# Fitting a helical minibinder to the chaperone FliS

The starting design is a 75-residue helical minibinder that lies across a mostly helical face of its target, the flagellar secretion chaperone FliS from Gammaproteobacteria.

Target sequence: MSMAFSRAASAYADIGRHSGVEAASPHRLIEMLYEGALDRIARARGKLMRADVSGMGQDITRALRIVEGLRMSLDRSSTSELAANLDDLYDYLTRRLLQASAGRDAGMLDECSGLLRTLSDAWSQIPMNLRHGAPAGATLAAVGA

Starting design: MSRLAGELLEAMMMAAVGASFEEVYERVRRRRPDADPEELRREIRRIMSSRRLRRFRRLFADDPELAELMRRVLR

In silico complex, binder last:
């Protein structure tokens, strides 16, 4: 069980080492949250399979807090339909994770993992020039100079 | 996907994993060198006293491995 976590932790360390550019990237901060939530759900699923209900519950609680973090990271001043749709999806994930915990339901955990993996994959495909705020930052620098 | 307010998110995450007000201010100043310093300090003070920051701090306190990875990324 902890071997899956060890591999995930190594991937996070590699990402941080290889992606630690001087200009911090908001995109990378969100990637960390997606990966963290996925890791905690994977740990919970493994513990459910081993009948470690208490451990499962602890990992689901951690995943719930990370999903809440993703939700809190949304730009509240945005009128974007995308931001509203993401907020609704994170709300659904929260409810579904609670249901998975209460029902000890691996299928619901798999559903949550699938949704988060889809979001994480889409997030990772955003072009680099949009990730750093570079278009806005570069534009402001050019104008301001 | 949704575009998040990058400088404020970075500030929030830095503070959540233990950065001081001054460390956060210097990072955001670097991102926005043309911003009014007084307004910037006001925004950071708002972040530092926010309910969101308290919730992020709890998240990282309950998950030290994630906190350490976040600190490394924010380096």

Every structure and every change in binding described here is a prediction, with no measurement behind it.

Binder helix 1 rests Leu9 and Met13 on a nonpolar patch around target Leu29. From helix 4, Phe56 covers target Gly69 and Met72, while Leu59 lies against target Arg65 and Ile66. Helix 5 sets Leu66 on target Ile66, and Met70 and Val73 on target Met32. Salt bridges join binder Arg55, Asp62, Asp63 and Glu65 to target Glu68, Arg65, Arg40 and Arg43, respectively. This design is the first lead, and each mutant is made from the current lead and compared with it.

## 1. A61R

The A61R change is predicted to weaken binding. Ala61, in binder helix 4, has no lasting contact with FliS, and the arginine mutant cannot be placed reliably. Added positive charge may be unwelcome near an arginine-rich target surface, though no contact demonstrates this. Alanine stays.

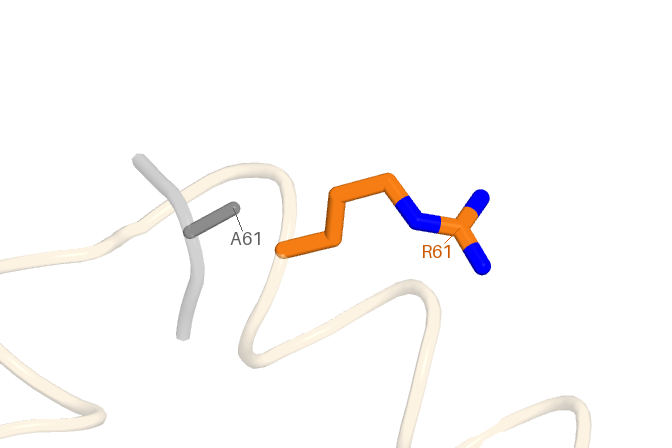
A61R is shown with the old side chain gray and the new one orange; target residues, blue in close-ups, are too distant to appear here. Throughout, dashed lines are the polar contacts of just the one model drawn; the discussion ignores those that don't recur across predictions.

## 2. R31Q

The R31Q mutant ranks lower than the current lead and is set aside. Arg31, in binder helix 2, only grazes target Ala24, and with glutamine the binding arrangement becomes uncertain. So faint a contact does little to explain the loss.

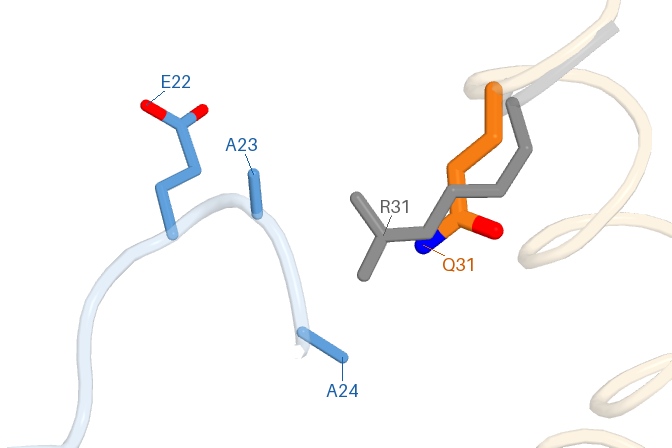
The R31Q mutant is laid onto the earlier design's pose, beside target Glu22, Ala23 and Ala24.

## 3. F56V

With F56V, predicted binding is reduced. Phe56 in binder helix 4 lies over target Gly69 and Met72, whereas the valine mutant finds no dependable pose. A glycine leaves a hollow on a helix surface that an aromatic ring can cover, and valine is probably too short to do so. Phenylalanine is retained.

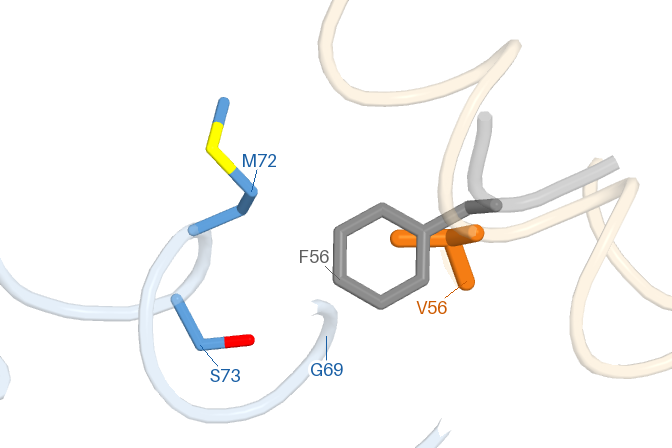
F56V is shown with target Gly69, Met72 and Ser73.

## 4. V73A

V73A is expected to enhance affinity greatly. Both valine and alanine at this position in binder helix 5 contact target Met32, but the binder shifts on the target. Alanine is smaller and better suited to a helix than the β-branched valine, so it may let helix 5 settle more comfortably. This mutant becomes the current lead.

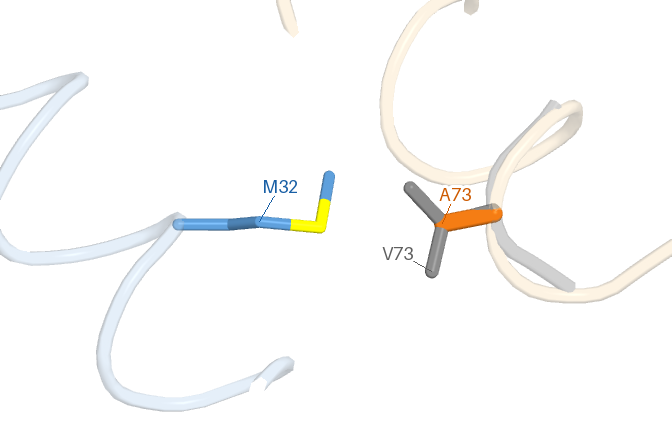
V73A is shown against target Met32, with the old binder laid onto the new pose.

## 5. D63E

The D63E change is computed to be highly unfavorable. Asp63, in the loop between binder helices 4 and 5, forms a salt bridge with target Arg40 and leans on target Arg62. Glutamate preserves the charge, yet the mutant has no well-defined placement. Its extra methylene may carry the carboxylate past the spot where it pairs well. Aspartate stays.

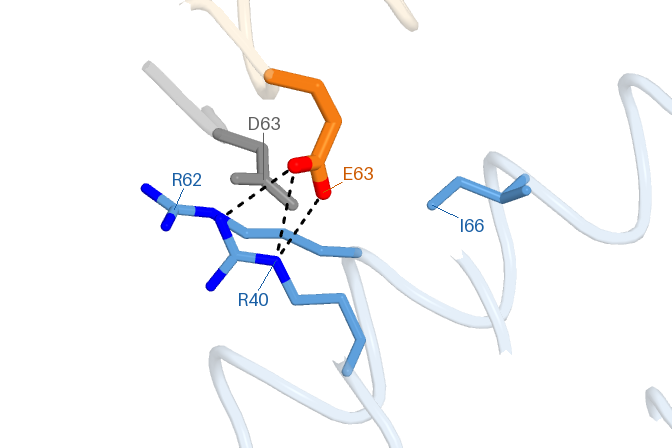
D63E appears with target Arg40, Arg62 and Ile66.

## 6. E10V

Predicted binding is improved by E10V. Glu10, in binder helix 1, scarcely reaches target Leu29, while valine sits against both Pro26 and Leu29 of the target in a shifted pose. A nonpolar side chain probably suits this patch better than a carboxylate, which is costly to remove from water. The current lead now carries V73A and E10V.

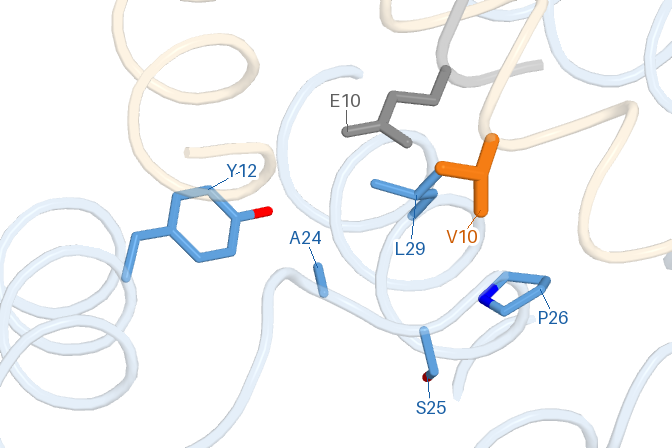
E10V is shown among target Tyr12, Ala24, Ser25, Pro26 and Leu29.

## 7. R58T

R58T leaves predicted binding essentially unchanged. Arg58 in binder helix 4 lies along target Arg65, which the shorter threonine only brushes. Either this contact contributes little, or lost packing is offset by the removal of a like charge. The change is not carried forward.

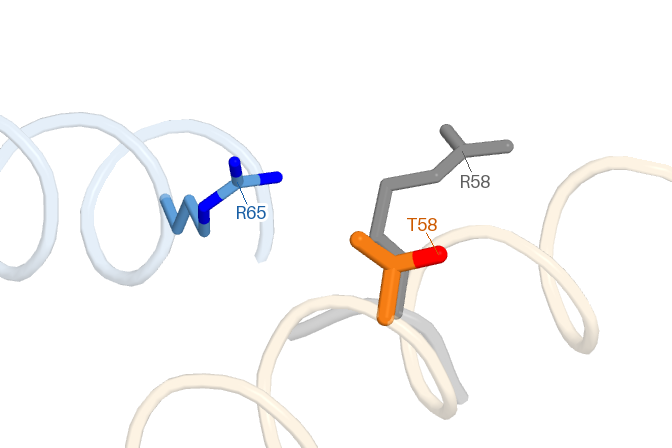
R58T is shown next to target Arg65.

## 8. D63N

The D63N mutant ranks far lower than the current lead and is dropped. In the binder loop, asparagine still contacts target Arg62 and also meets target Ile66, but the salt bridge to target Arg40 becomes a hydrogen bond. Binder Glu65 also comes near the like-charged target Asp39. Taken with D63E, this suggests that the site needs both the charge and the short reach of aspartate.

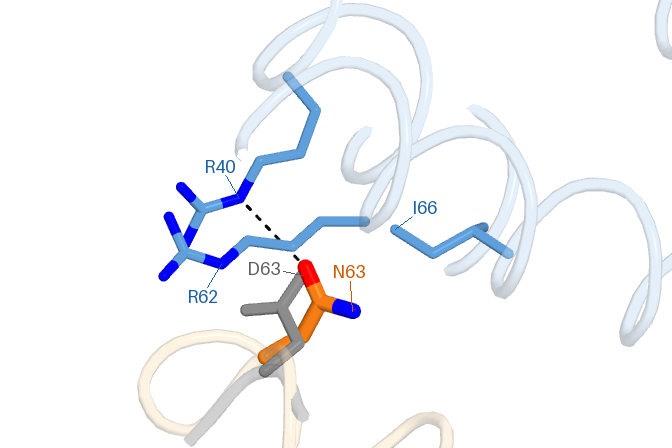
D63N is shown with target Arg40, Arg62 and Ile66.

## 9. L59Q

L59Q is predicted to weaken binding sharply. Leu59, in binder helix 4, nestles against target Arg65 and Ile66, and with glutamine no trustworthy pose emerges. A polar amide is probably a poor substitute for hydrocarbon beside an isoleucine. The lead keeps leucine.

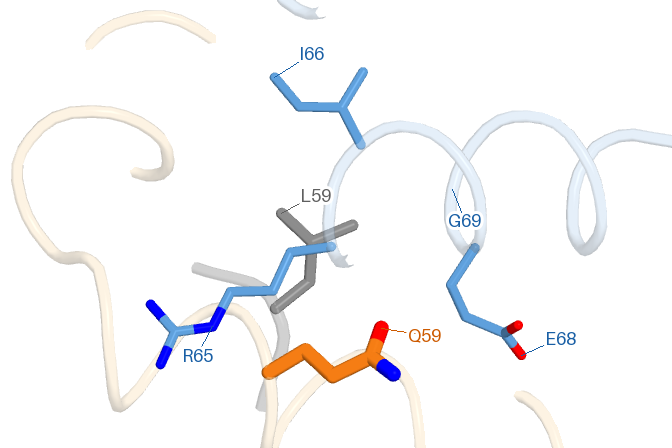
L59Q appears with target Arg65, Ile66, Glu68 and Gly69.

## 10. R52F

The R52F change is expected to reduce affinity substantially. Arg52, in binder helix 4, lies on target Met72 and donates a hydrogen bond to its backbone, although it is close to the positive target Arg76. Phenylalanine keeps the packing and removes the like charge, but cannot make the hydrogen bond. That polar contact may matter more here than the repulsion, and arginine is kept.

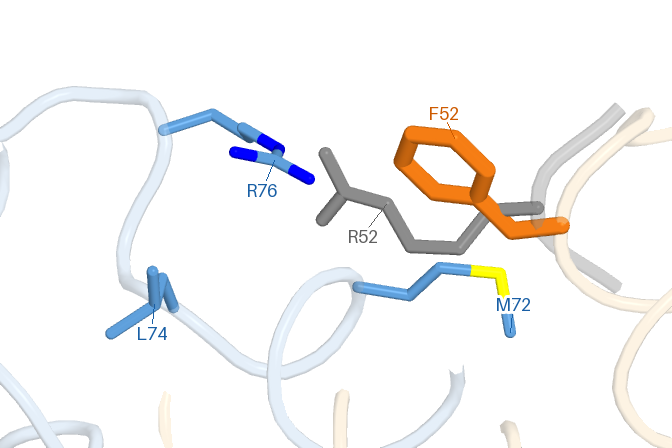
R52F is shown with target Met72, Leu74 and Arg76.

## 11. R27H

Predicted binding is greatly reduced by R27H, so the lead stands. Arg27, in binder helix 2, skims target Ala23 and Ala24, and histidine skims only the latter. Elsewhere, binder Asp63 loses its packing against target Arg62. These modest differences do not readily account for so large a loss.

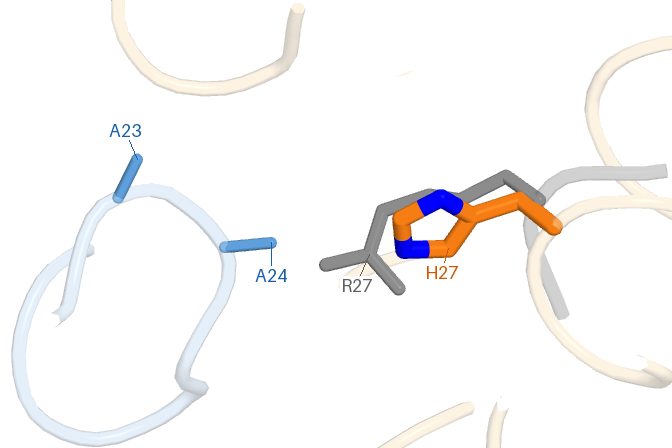
R27H is shown near target Ala23 and Ala24.

## 12. L9Y

L9Y is computed to be favorable. In the current lead, Leu9 of helix 1 contacts target Pro26, Ile30 and Ser73. Tyrosine keeps these partners, reaches target Leu29 and forms a hydrogen bond to Ser73, while binder Met70 gains contact with target Leu33. A ring tipped with a hydroxyl seems well matched to a nonpolar patch bordered by serine. L9Y joins V73A and E10V in the current lead.

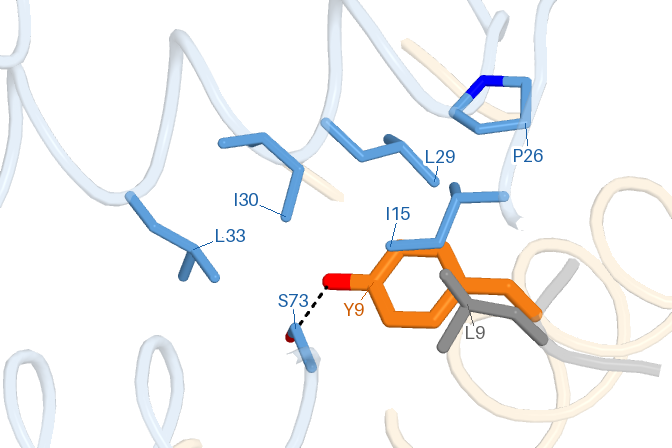
L9Y is shown among target Ile15, Pro26, Leu29, Ile30, Leu33 and Ser73.

## 13. R31V

The R31V mutant ranks about level with the current lead and is not adopted. Binder Arg31 now has no persistent target contact, and valine just grazes target Gly20. The pose shifts and binder Arg52 is no longer close to target Arg76, without net benefit. The contacts do not reveal why valine is tolerated here when glutamine, in an earlier lead, is not.

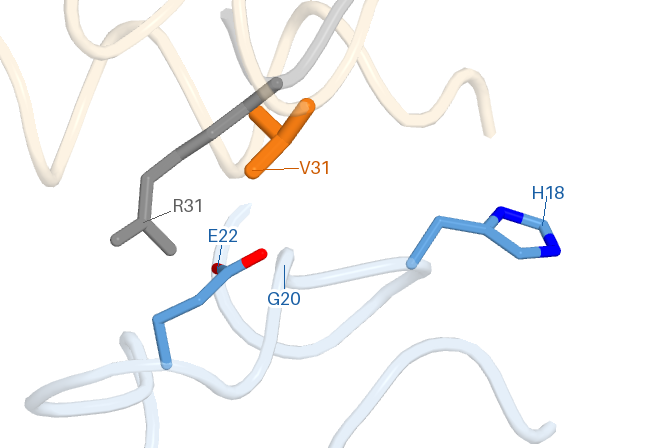
R31V appears with target His18, Gly20 and Glu22.

## 14. L59F

L59F is predicted to weaken binding greatly. Like leucine, phenylalanine in binder helix 4 contacts target Arg65 and Ile66. It also reaches target Leu33, which binder Met70 ceases to contact. The rigid ring may be too bulky for this site, showing that an added contact need not mean a better fit. Leucine stays.

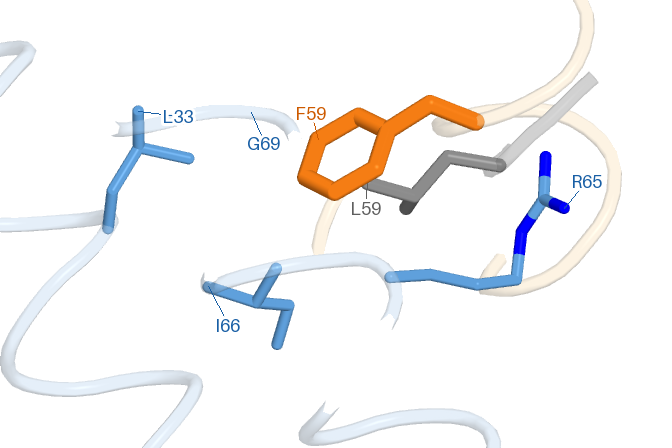
L59F is shown with target Leu33, Arg65, Ile66 and Gly69.

## 15. L59M

With L59M, predicted binding is about the same, and the lead is retained. Methionine preserves leucine's contacts with target Arg65 and Ile66. Binder Met70 again loses target Leu33, so that loss alone is unlikely to explain the phenylalanine result. Together, the changes at position 59 point to a need for a nonpolar side chain of moderate size.

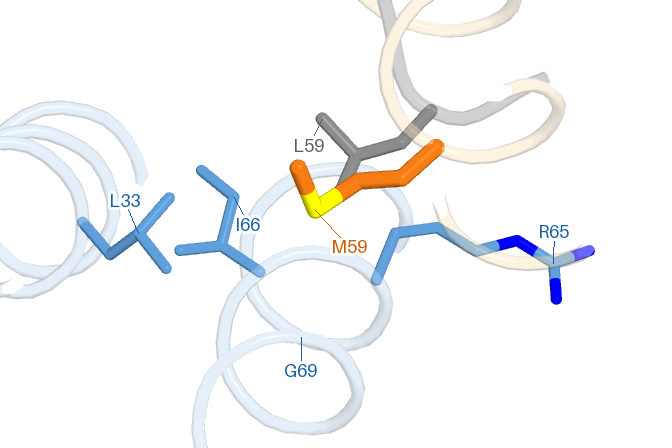
L59M is shown with target Leu33, Arg65, Ile66 and Gly69.

## 16. G6L

The G6L mutant ranks lower and is not kept. Gly6, in binder helix 1, makes only glancing contact with target Pro26. Leucine presses against that proline and against Gly133, Ala134 and Pro135 near the target's C-terminus. Confining a possibly flexible tail could cost more than the packing returns, but the contacts do not settle the cause.

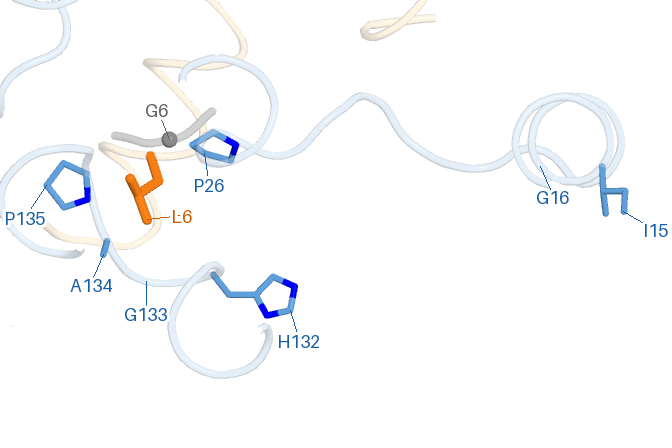
G6L is shown with target Ile15, Gly16, Pro26 and His132 through Pro135.

## The final design

The best design combines L9Y, E10V and V73A. It ranks far higher than the starting design, and its interface is predicted with confidence.

Final sequence: MSRLAGELYVAMMMAAVGASFEEVYERVRRRRPDADPEELRREIRRIMSSRRLRRFRRLFADDPELAELMRRALR

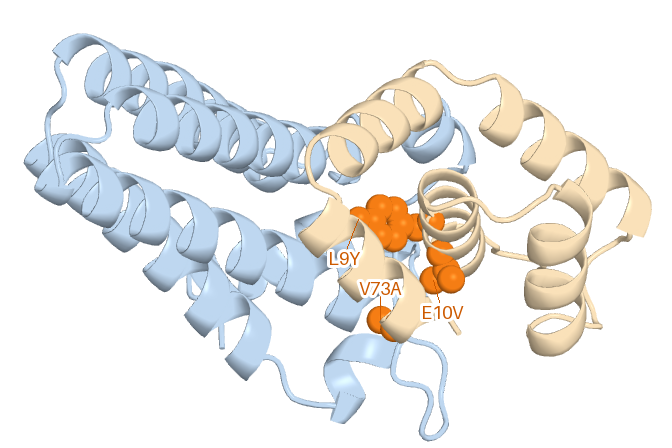
The whole final complex shows the target in pale blue and the binder in pale orange, with side chains that differ from the start as orange spheres.

## What FliS wants from a binder

The predictions favor nonpolar coverage of target Pro26, Leu29 and Ile30, supplied by binder Tyr9 and Val10 alongside Met13, with the tyrosine also hydrogen-bonded to target Ser73. Elsewhere they favor carefully matched sizes: a small residue at binder position 73 against target Met32, an aromatic ring at 56 over target Gly69 and Met72, and leucine or methionine at 59 against target Arg65 and Ile66. Binder Leu66, Met70 and Leu74 complete the modelled packing, though no mutant tests them.

Among polar residues, the predictions favor aspartate at binder position 63, paired with target Arg40. They also prefer arginine to phenylalanine at 52, although its backbone hydrogen bond is absent from the final model. The salt bridges of binder Arg55, Asp62 and Glu65 persist but are untested, while position 58 accepts threonine.

The changes to avoid, by these predictions, are lengthening or neutralizing binder Asp63, shrinking Phe56, placing an amide or a ring at 59, and adding bulk at 6. Binder positions 27, 31 and 61 also call for care, since a residue with little target contact can still affect predicted binding.